Researcher: The target is a DUF4180 domain-containing protein, with this sequence: MFTIKDFSGRKVIIGDDSGTLLTSERDVNDWISAAWDAEATLVVVPVSRLNEDFFQLSNRIAGGIIQKFVNYRSQLVVIGDISRWVAGSNALRDFVYEANKGREVWFLPDLDALAERLQQNSPS

The starting minibinder is: SKTKKKIKKLIKVLKYKLKEYKKLLKNPPPPPEPSPFNFPPTKESIKKQIISLTEDIEELEKKLQ

This is the structural model for those sequences.
Amino acid sequence: MFTIKDFSGRKVIIGDDSGTLLTSERDVNDWISAAWDAEATLVVVPVSRLNEDFFQLSNRIAGGIIQKFVNYRSQLVVIGDISRWVAGSNALRDFVYEANKGREVWFLPDLDALAERLQQNSPS
Amino acid sequence: SKTKKKIKKLIKVLKYKLKEYKKLLKNPPPPPEPSPFNFPPTKESIKKQIISLTEDIEELEKKLQ
């Protein structure tokens, strides 16, 4: 199930906290279909919808998933607490820091943080 | 219908991306330094993206017919 919200004039689709896990590039298809149906370019995936393998750098799962969102002109936002993986991996910490500067994938703690980020970036 | 119009637009986006990957395969830039996230384009990763995009386009085109 997906919820559609508008944050500062930008349509966003948000996956429910529970449901099938997004574990591979094939799984991205349902999320992208929902985003394009809603005319949303920003897709929020709760951390609870990702398995721990997403945060394992060497298996390249996150990279493949992110690239597929990029290919489909969609921005991925991961919402939730990722501190336990970041604390255990300097490479993940560095990636999250750099990713949050861009517009391909963001890692944010909650929807309030997303709303604030989009409000600061809203066009005038 | 609106659904078929959105599928056609999506196919155009994917075909544009596929064309870009095919150009990269012909004239690949030097690979950037390796990253644990492995985003940089290597010949292997470019070929994988071409295969994946081709399959996705074919699947979407079937939905139009």
């Amino acid at each position: 199930m997906f919820t559609i919200k508008d944050f500062s004039g930008r349509k966003v689709i948000i996956g429910d906290d529970s449901g099938t896990l997004l574990t591979s590039e094939r799984d991205v298809n349902d999320w992208i279909s929902a985003a394009w149906d809603a005319e949303a370019t920003l897709v929020v995936v709760p951390v609870s919808r990702l398995n721990e393998d997403f945060f394992q750098l060497s298996n390249r799962i996150a990279g493949g998933i992110i690239q597929k969102f990029v290919n489909y002109r969609s921005q991925l936002v991961v919402i939730g607490d990722i501190s336990r993986w970041v604390a255990g991996s300097n490479a993940l910490r560095d990636f999250v820091y750099e990713a949050n500067k861009g517009r391909e994938v963001w890692f944010l703690p909650d929807l309030d943080a997303l709303a604030e980020r989009l409000q600061q970036n809203s066009p005038s | 219908s609106k659904t078929k119009k959105k599928i056609k637009k999506l196919i155009k986006v994917l075909k544009y991306k596929l064309k870009e990957y095919k150009k990269l395969l012909k004239n690949p830039p030097p690979p950037p330094e390796p990253s644990p996230f492995n985003f940089p384009p290597t010949k292997e990763s470019i070929k994988k993206q071409i295969i994946s995009l081709t399959e996705d386009i074919e699947e979407l085109e079937k939905k139009l017919q």

Modeller: All structures and outcomes here are computed, with each effect judged by comparing predicted interfaces rather than by measurement.

Researcher: What do F39→S in the binder's helix 2 and D56→S in helix 3 do?

Modeller: They give a predicted loss, and the candidate has no reliable placement on the target. In the starting design, F39 rests against target G63, while D56 forms a salt bridge with target K68 and a hydrogen bond with Y72. Serine offers neither the ring nor the charge, so either substitution could be responsible.

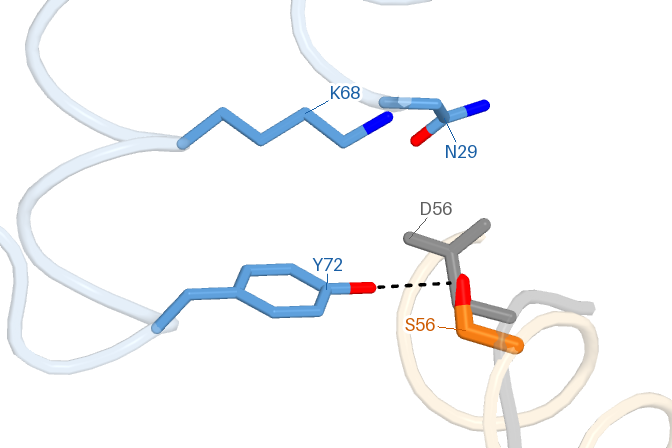
D56→S near target N29, K68 and Y72, with the old side chain gray, the new one orange and target residues blue. These views use one predicted model apiece and draw its polar contacts as dashes; some don't hold up in repeat predictions, and the text doesn't count them.

Researcher: And Y21→Q in helix 1 with N38→Q in helix 2?

Modeller: The predicted loss is large, and the binding mode becomes uncertain. Y21 hydrogen-bonds to target Q67 and N71, whereas N38 only grazes R60. Glutamine can hydrogen-bond too, but may lack the reach and rigidity needed at 21.

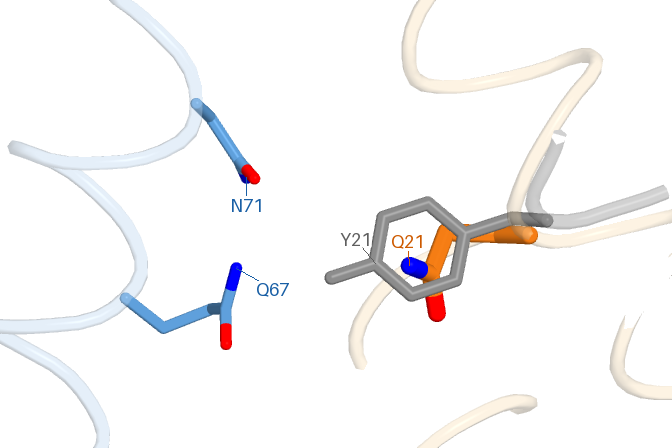
Y21→Q with target Q67 and N71.

Researcher: How about L14→M, F37→L, F39→W and S52→Y together?

Modeller: The predicted effect is strongly negative, with no dependable pose. Binder L14 lies against target Y72, F37 against L57 and F95, and F39 against G63; S52 skims E25. Those nonpolar positions stay nonpolar, so altered shape or crowding by the new rings may be the problem.

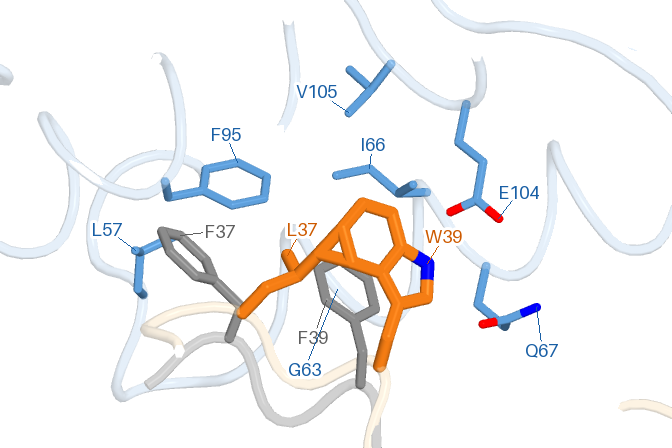
F37→L and F39→W among target L57, G63, I66 and F95.

Researcher: What about V13→I in helix 1 with F37→R?

Modeller: That is a predicted loss, and docking is uncertain. V13 nestles against target W36 and R73, where isoleucine adds bulk. Arginine brings a charge to the greasy L57 and F95 patch, plausibly a poor match.

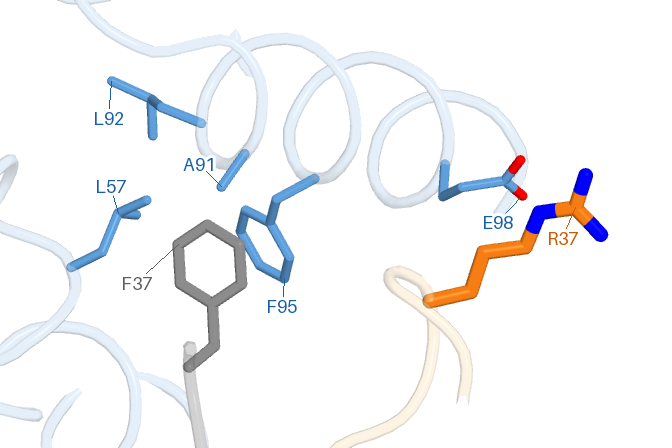
F37→R overlaid on the earlier pose, near target L57 and F95.

Researcher: Suppose helix 1 takes Y16→F and Y21→R?

Modeller: A large predicted loss follows, without a trustworthy pose. Y16 only brushes target R73, so I suspect position 21, where a flexible cation replaces the tyrosine that bonds to Q67 and N71.

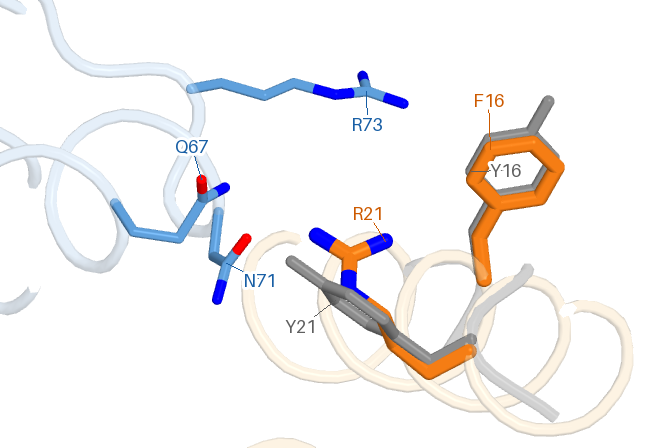
Y21→R and Y16→F overlaid on the earlier pose, with target Q67, N71 and R73.

Researcher: And K9→R with L14→F, on the same helix?

Modeller: The predicted effect is sharply negative, leaving the placement unresolved. K9 has little contact with target W36, and arginine preserves its charge. Phenylalanine may fit poorly where leucine meets target Y72, though the pair cannot be separated.

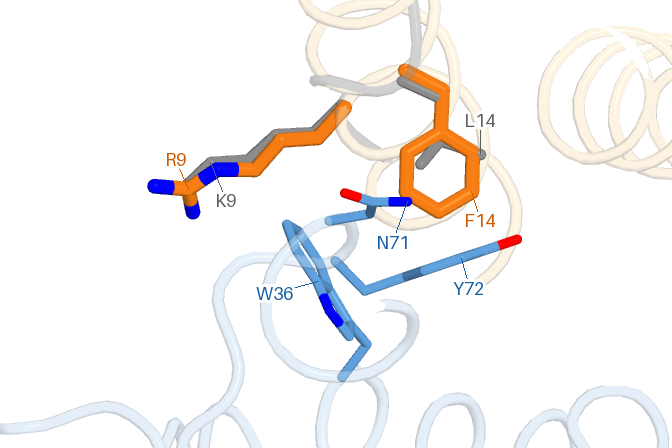
L14→F and K9→R overlaid on the earlier pose, with target W36, N71 and Y72.

Researcher: What happens with L10→W in helix 1 plus F37→R?

Modeller: It comes out as a predicted loss, with no settled pose. L10 sits against the rings of target W36 and Y72, where tryptophan may be too large. Arginine at 37 again removes a ring from a hydrophobic patch.

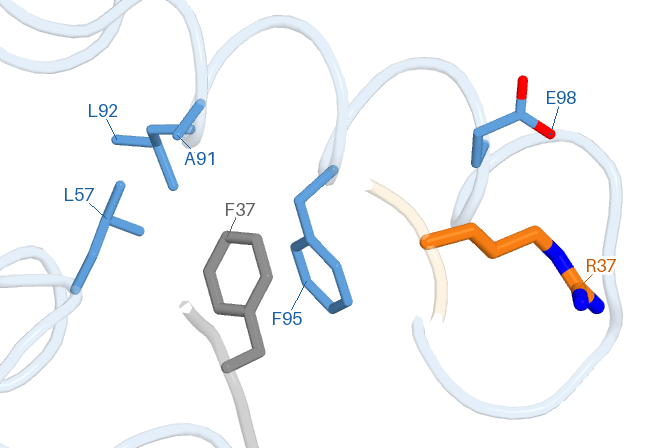
F37→R overlaid on the earlier pose, beside target L57, L92 and F95.

Researcher: How do K6→Q in helix 1 and S52→D in helix 3 fare?

Modeller: They bring a predicted gain and become the running best. K6 hydrogen-bonds to the backbone of target D37; Q6 bonds to the backbone of W36 instead and leans on that residue, still touching E39. Closer contact with the tryptophan may help. D52 lands near target E25, a like-charge pairing that would not explain a gain.

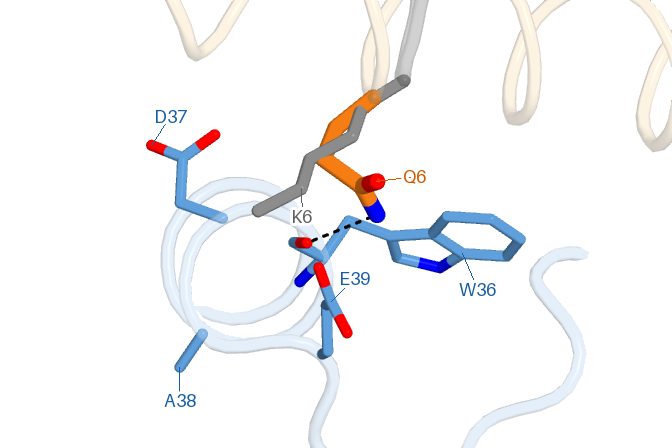
K6→Q with target W36, D37 and E39.

Researcher: From there, what about T3→H, K17→N, Y21→N and F39→T?

Modeller: The predicted loss is large, and no clear binding mode emerges. T3 and F39 are marginal in the running best, but K17 and Y21 both lie against target N71, with Y21 also hydrogen-bonding to it and Q67. Asparagines are probably too short to replace them.

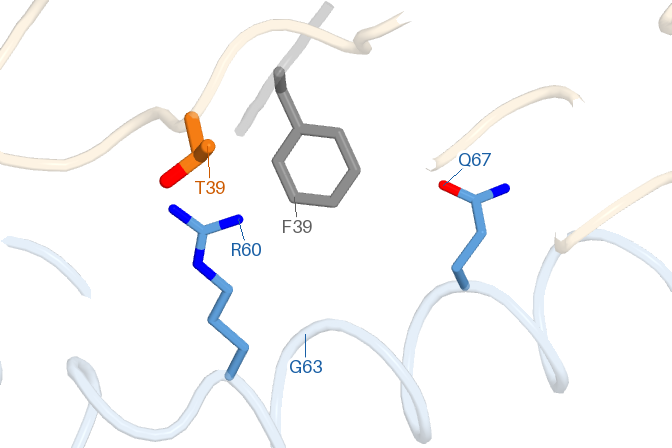
F39→T overlaid on the earlier pose, near target R60, G63 and Q67.

Researcher: And K17→R with P36→T in helix 2?

Modeller: The predicted effect is negative. R17 keeps lysine's contact with target N71 and adds a hydrogen bond, while T36 gives up proline's faint touch on L57. Elsewhere, binder Y21 stops packing against N71, and F37 leaves L57. An extra hydrogen bond apparently need not make up for lost packing.

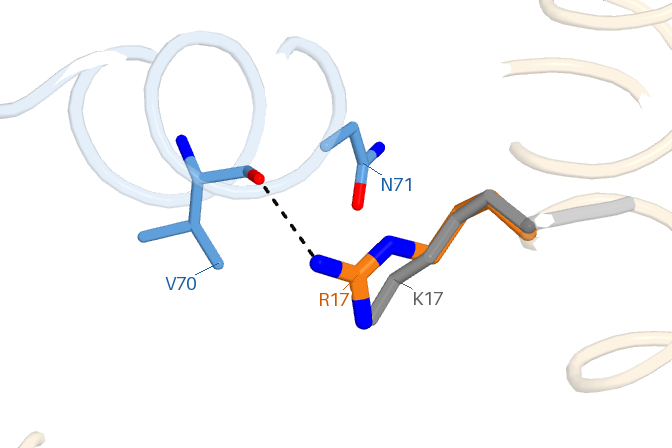
K17→R with target V70 and N71.

Researcher: What do V13→L and D56→E do?

Modeller: They produce a large predicted loss and an unreliable pose. Each adds just one carbon, but V13 fits against target W36 and R73, and D56 engages both K68 and Y72. Side-chain length may matter at either site.

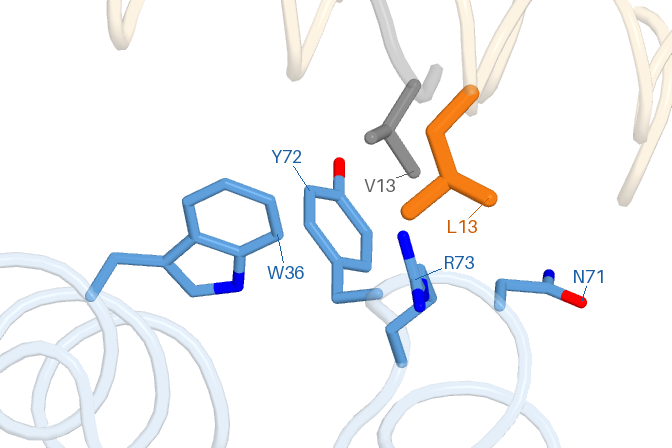
V13→L among target W36, N71, Y72 and R73.

Researcher: How about L10→N with L53→I in helix 3?

Modeller: The predicted effect is heavily negative, and the placement is doubtful. L53 has no consistent target contact here. The likelier cause is asparagine at 10, a small polar group replacing the leucine that covers target W36 and Y72.

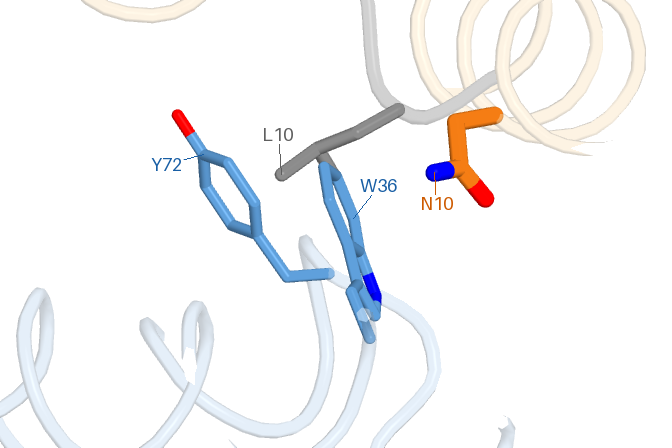
L10→N with target W36 and Y72.

Researcher: And Y16→N paired with D56→E?

Modeller: A predicted loss results, again without a firm pose. Y16 is peripheral, just reaching target R73. Both candidates carrying E56 lose, suggesting that charge alone is insufficient and aspartate's shorter reach suits target K68 and Y72.

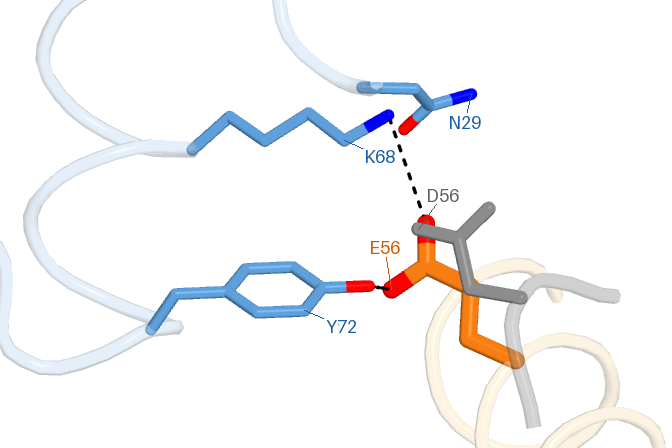
D56→E with target N29, K68 and Y72.

Researcher: What about L10→I with P40→V in helix 2?

Modeller: This is a predicted gain, and both are carried forward. I10 covers target W36 and Y72 as leucine does, and neither residue at 40 holds a steady contact. Some packing even disappears: binder Q6 with E39, Y21 with N71, and D56 with Y72. The contacts do not explain this result.

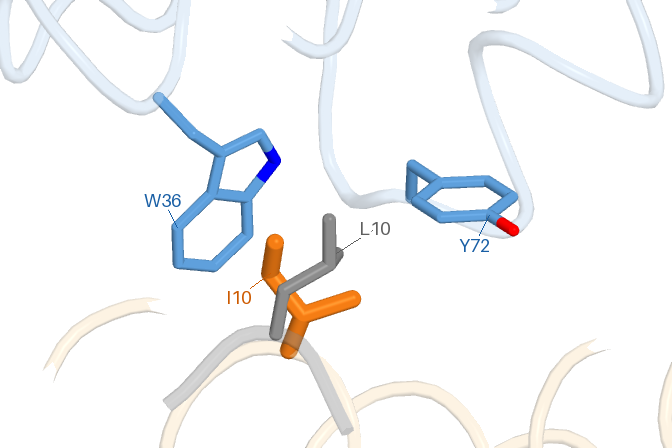
L10→I with target W36 and Y72.

Researcher: What comes of P36→L, F39→H, P41→F and L53→V?

Modeller: The predicted effect is positive, making this the running best. The new residues at 36, 39 and 41 make no persistent target contact, and V53 retains the contact L53 now has with target N71. Elsewhere, binder L14 and Y21 gain packing against N71, and Q49 against Q67. Replacing the prolines may let the binder settle more closely, but no substitution is isolated.

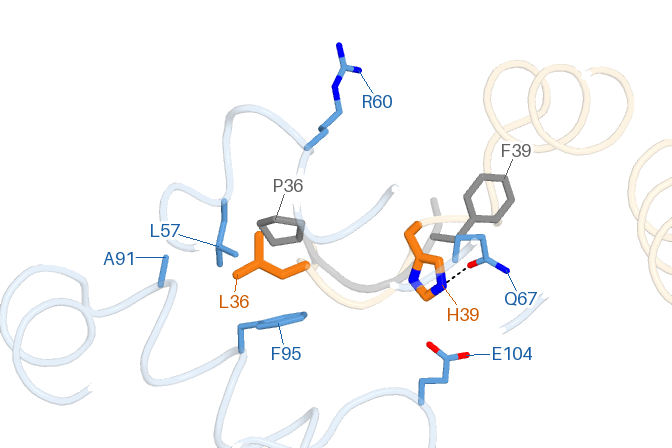
F39→H and P36→L near target L57, R60, Q67 and F95.

Researcher: And L14→Y, Y21→W and F37→R?

Modeller: Together they cause a large predicted loss, with no credible pose. L14 and Y21 both meet target N71, where bigger rings may crowd, and tryptophan lacks tyrosine's hydroxyl. F37 also gives up the ring that rests against target F95.

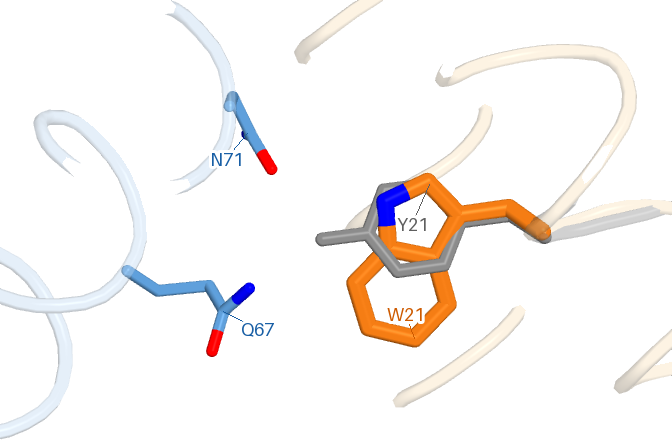
Y21→W overlaid on the earlier pose, with target Q67 and N71.

Researcher: How do Q6→M, P34→R in the loop and L60→H in helix 3 fare?

Modeller: They yield a predicted gain, and all are kept. M6 trades glutamine's backbone hydrogen bond for packing against target W36 and D37. Where P34 and L60 have no lasting contact, R34 forms a salt bridge with target D94 and H60 hydrogen-bonds to Y72. Any of these could contribute.

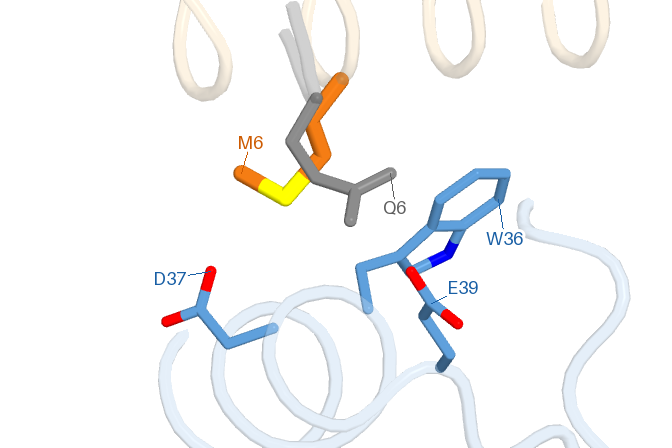
Q6→M with target W36, D37 and E39.

Researcher: What about L14→A with F37→I?

Modeller: The predicted loss is large, and the binder shifts. A14 still touches target Y72 but loses N71. F37 by now only grazes E104, while I37 meets I66. Binder M6 and K9 gain contacts, and D52 leaves E25 for a salt bridge with K68, but V13 loses R73 and Q49 loses Q67. Shrinking residue 14 may remove a support that positions the helices.

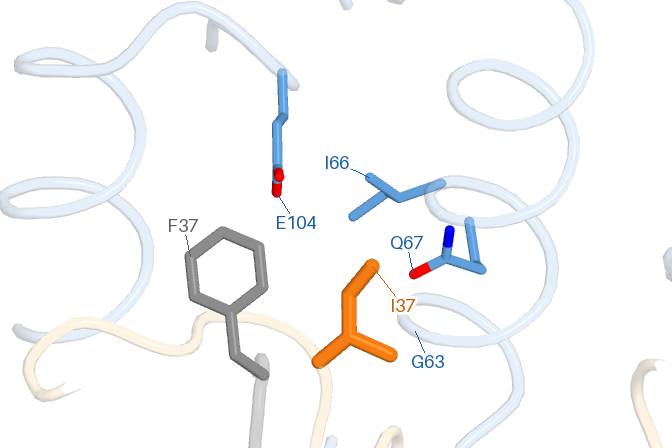
F37→I near target G63, I66, Q67 and E104, with the old binder laid onto the new pose.

Researcher: Which design is best overall?

Modeller: The candidate that adds M6, R34 and H60, with a confidently modelled interface and a large predicted gain over the start: SKTKKMIKKIIKVLKYKLKEYKKLLKNPPPPPERSLFNHVFTKESIKKQIIDVTEDIEEHEKKLQ

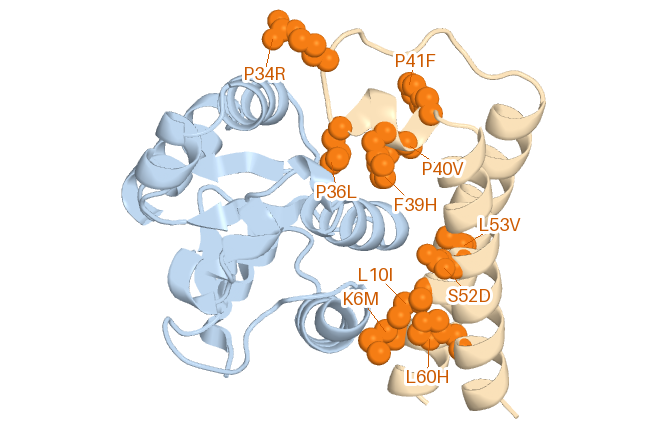
The final complex, with the target pale blue, the binder pale orange and side chains that differ from the start as orange spheres.

Researcher: What does this target want from a binder?

Modeller: The predictions favor aliphatic side chains along helix 1, with M6, I10, V13 and L14 covering target W36 and Y72. Around target Q67 and N71, they favor Y21 and Q49 for hydrogen bonding, supported by packing from K17, V40 and V53. Target Y72 also takes hydrogen bonds from D56 and H60. In the final model, binder R34 and K48 form salt bridges with target D94 and E25, while L36 meets F95 and H39 meets R60.

The predictions disfavor replacing L14, Y21, F37 or D56, enlarging V13, and putting a polar or very bulky residue at 10. Every candidate combines substitutions, so these preferences are inferences, but they suggest preserving the close fit around target W36, N71 and Y72 while adding contacts at its edges.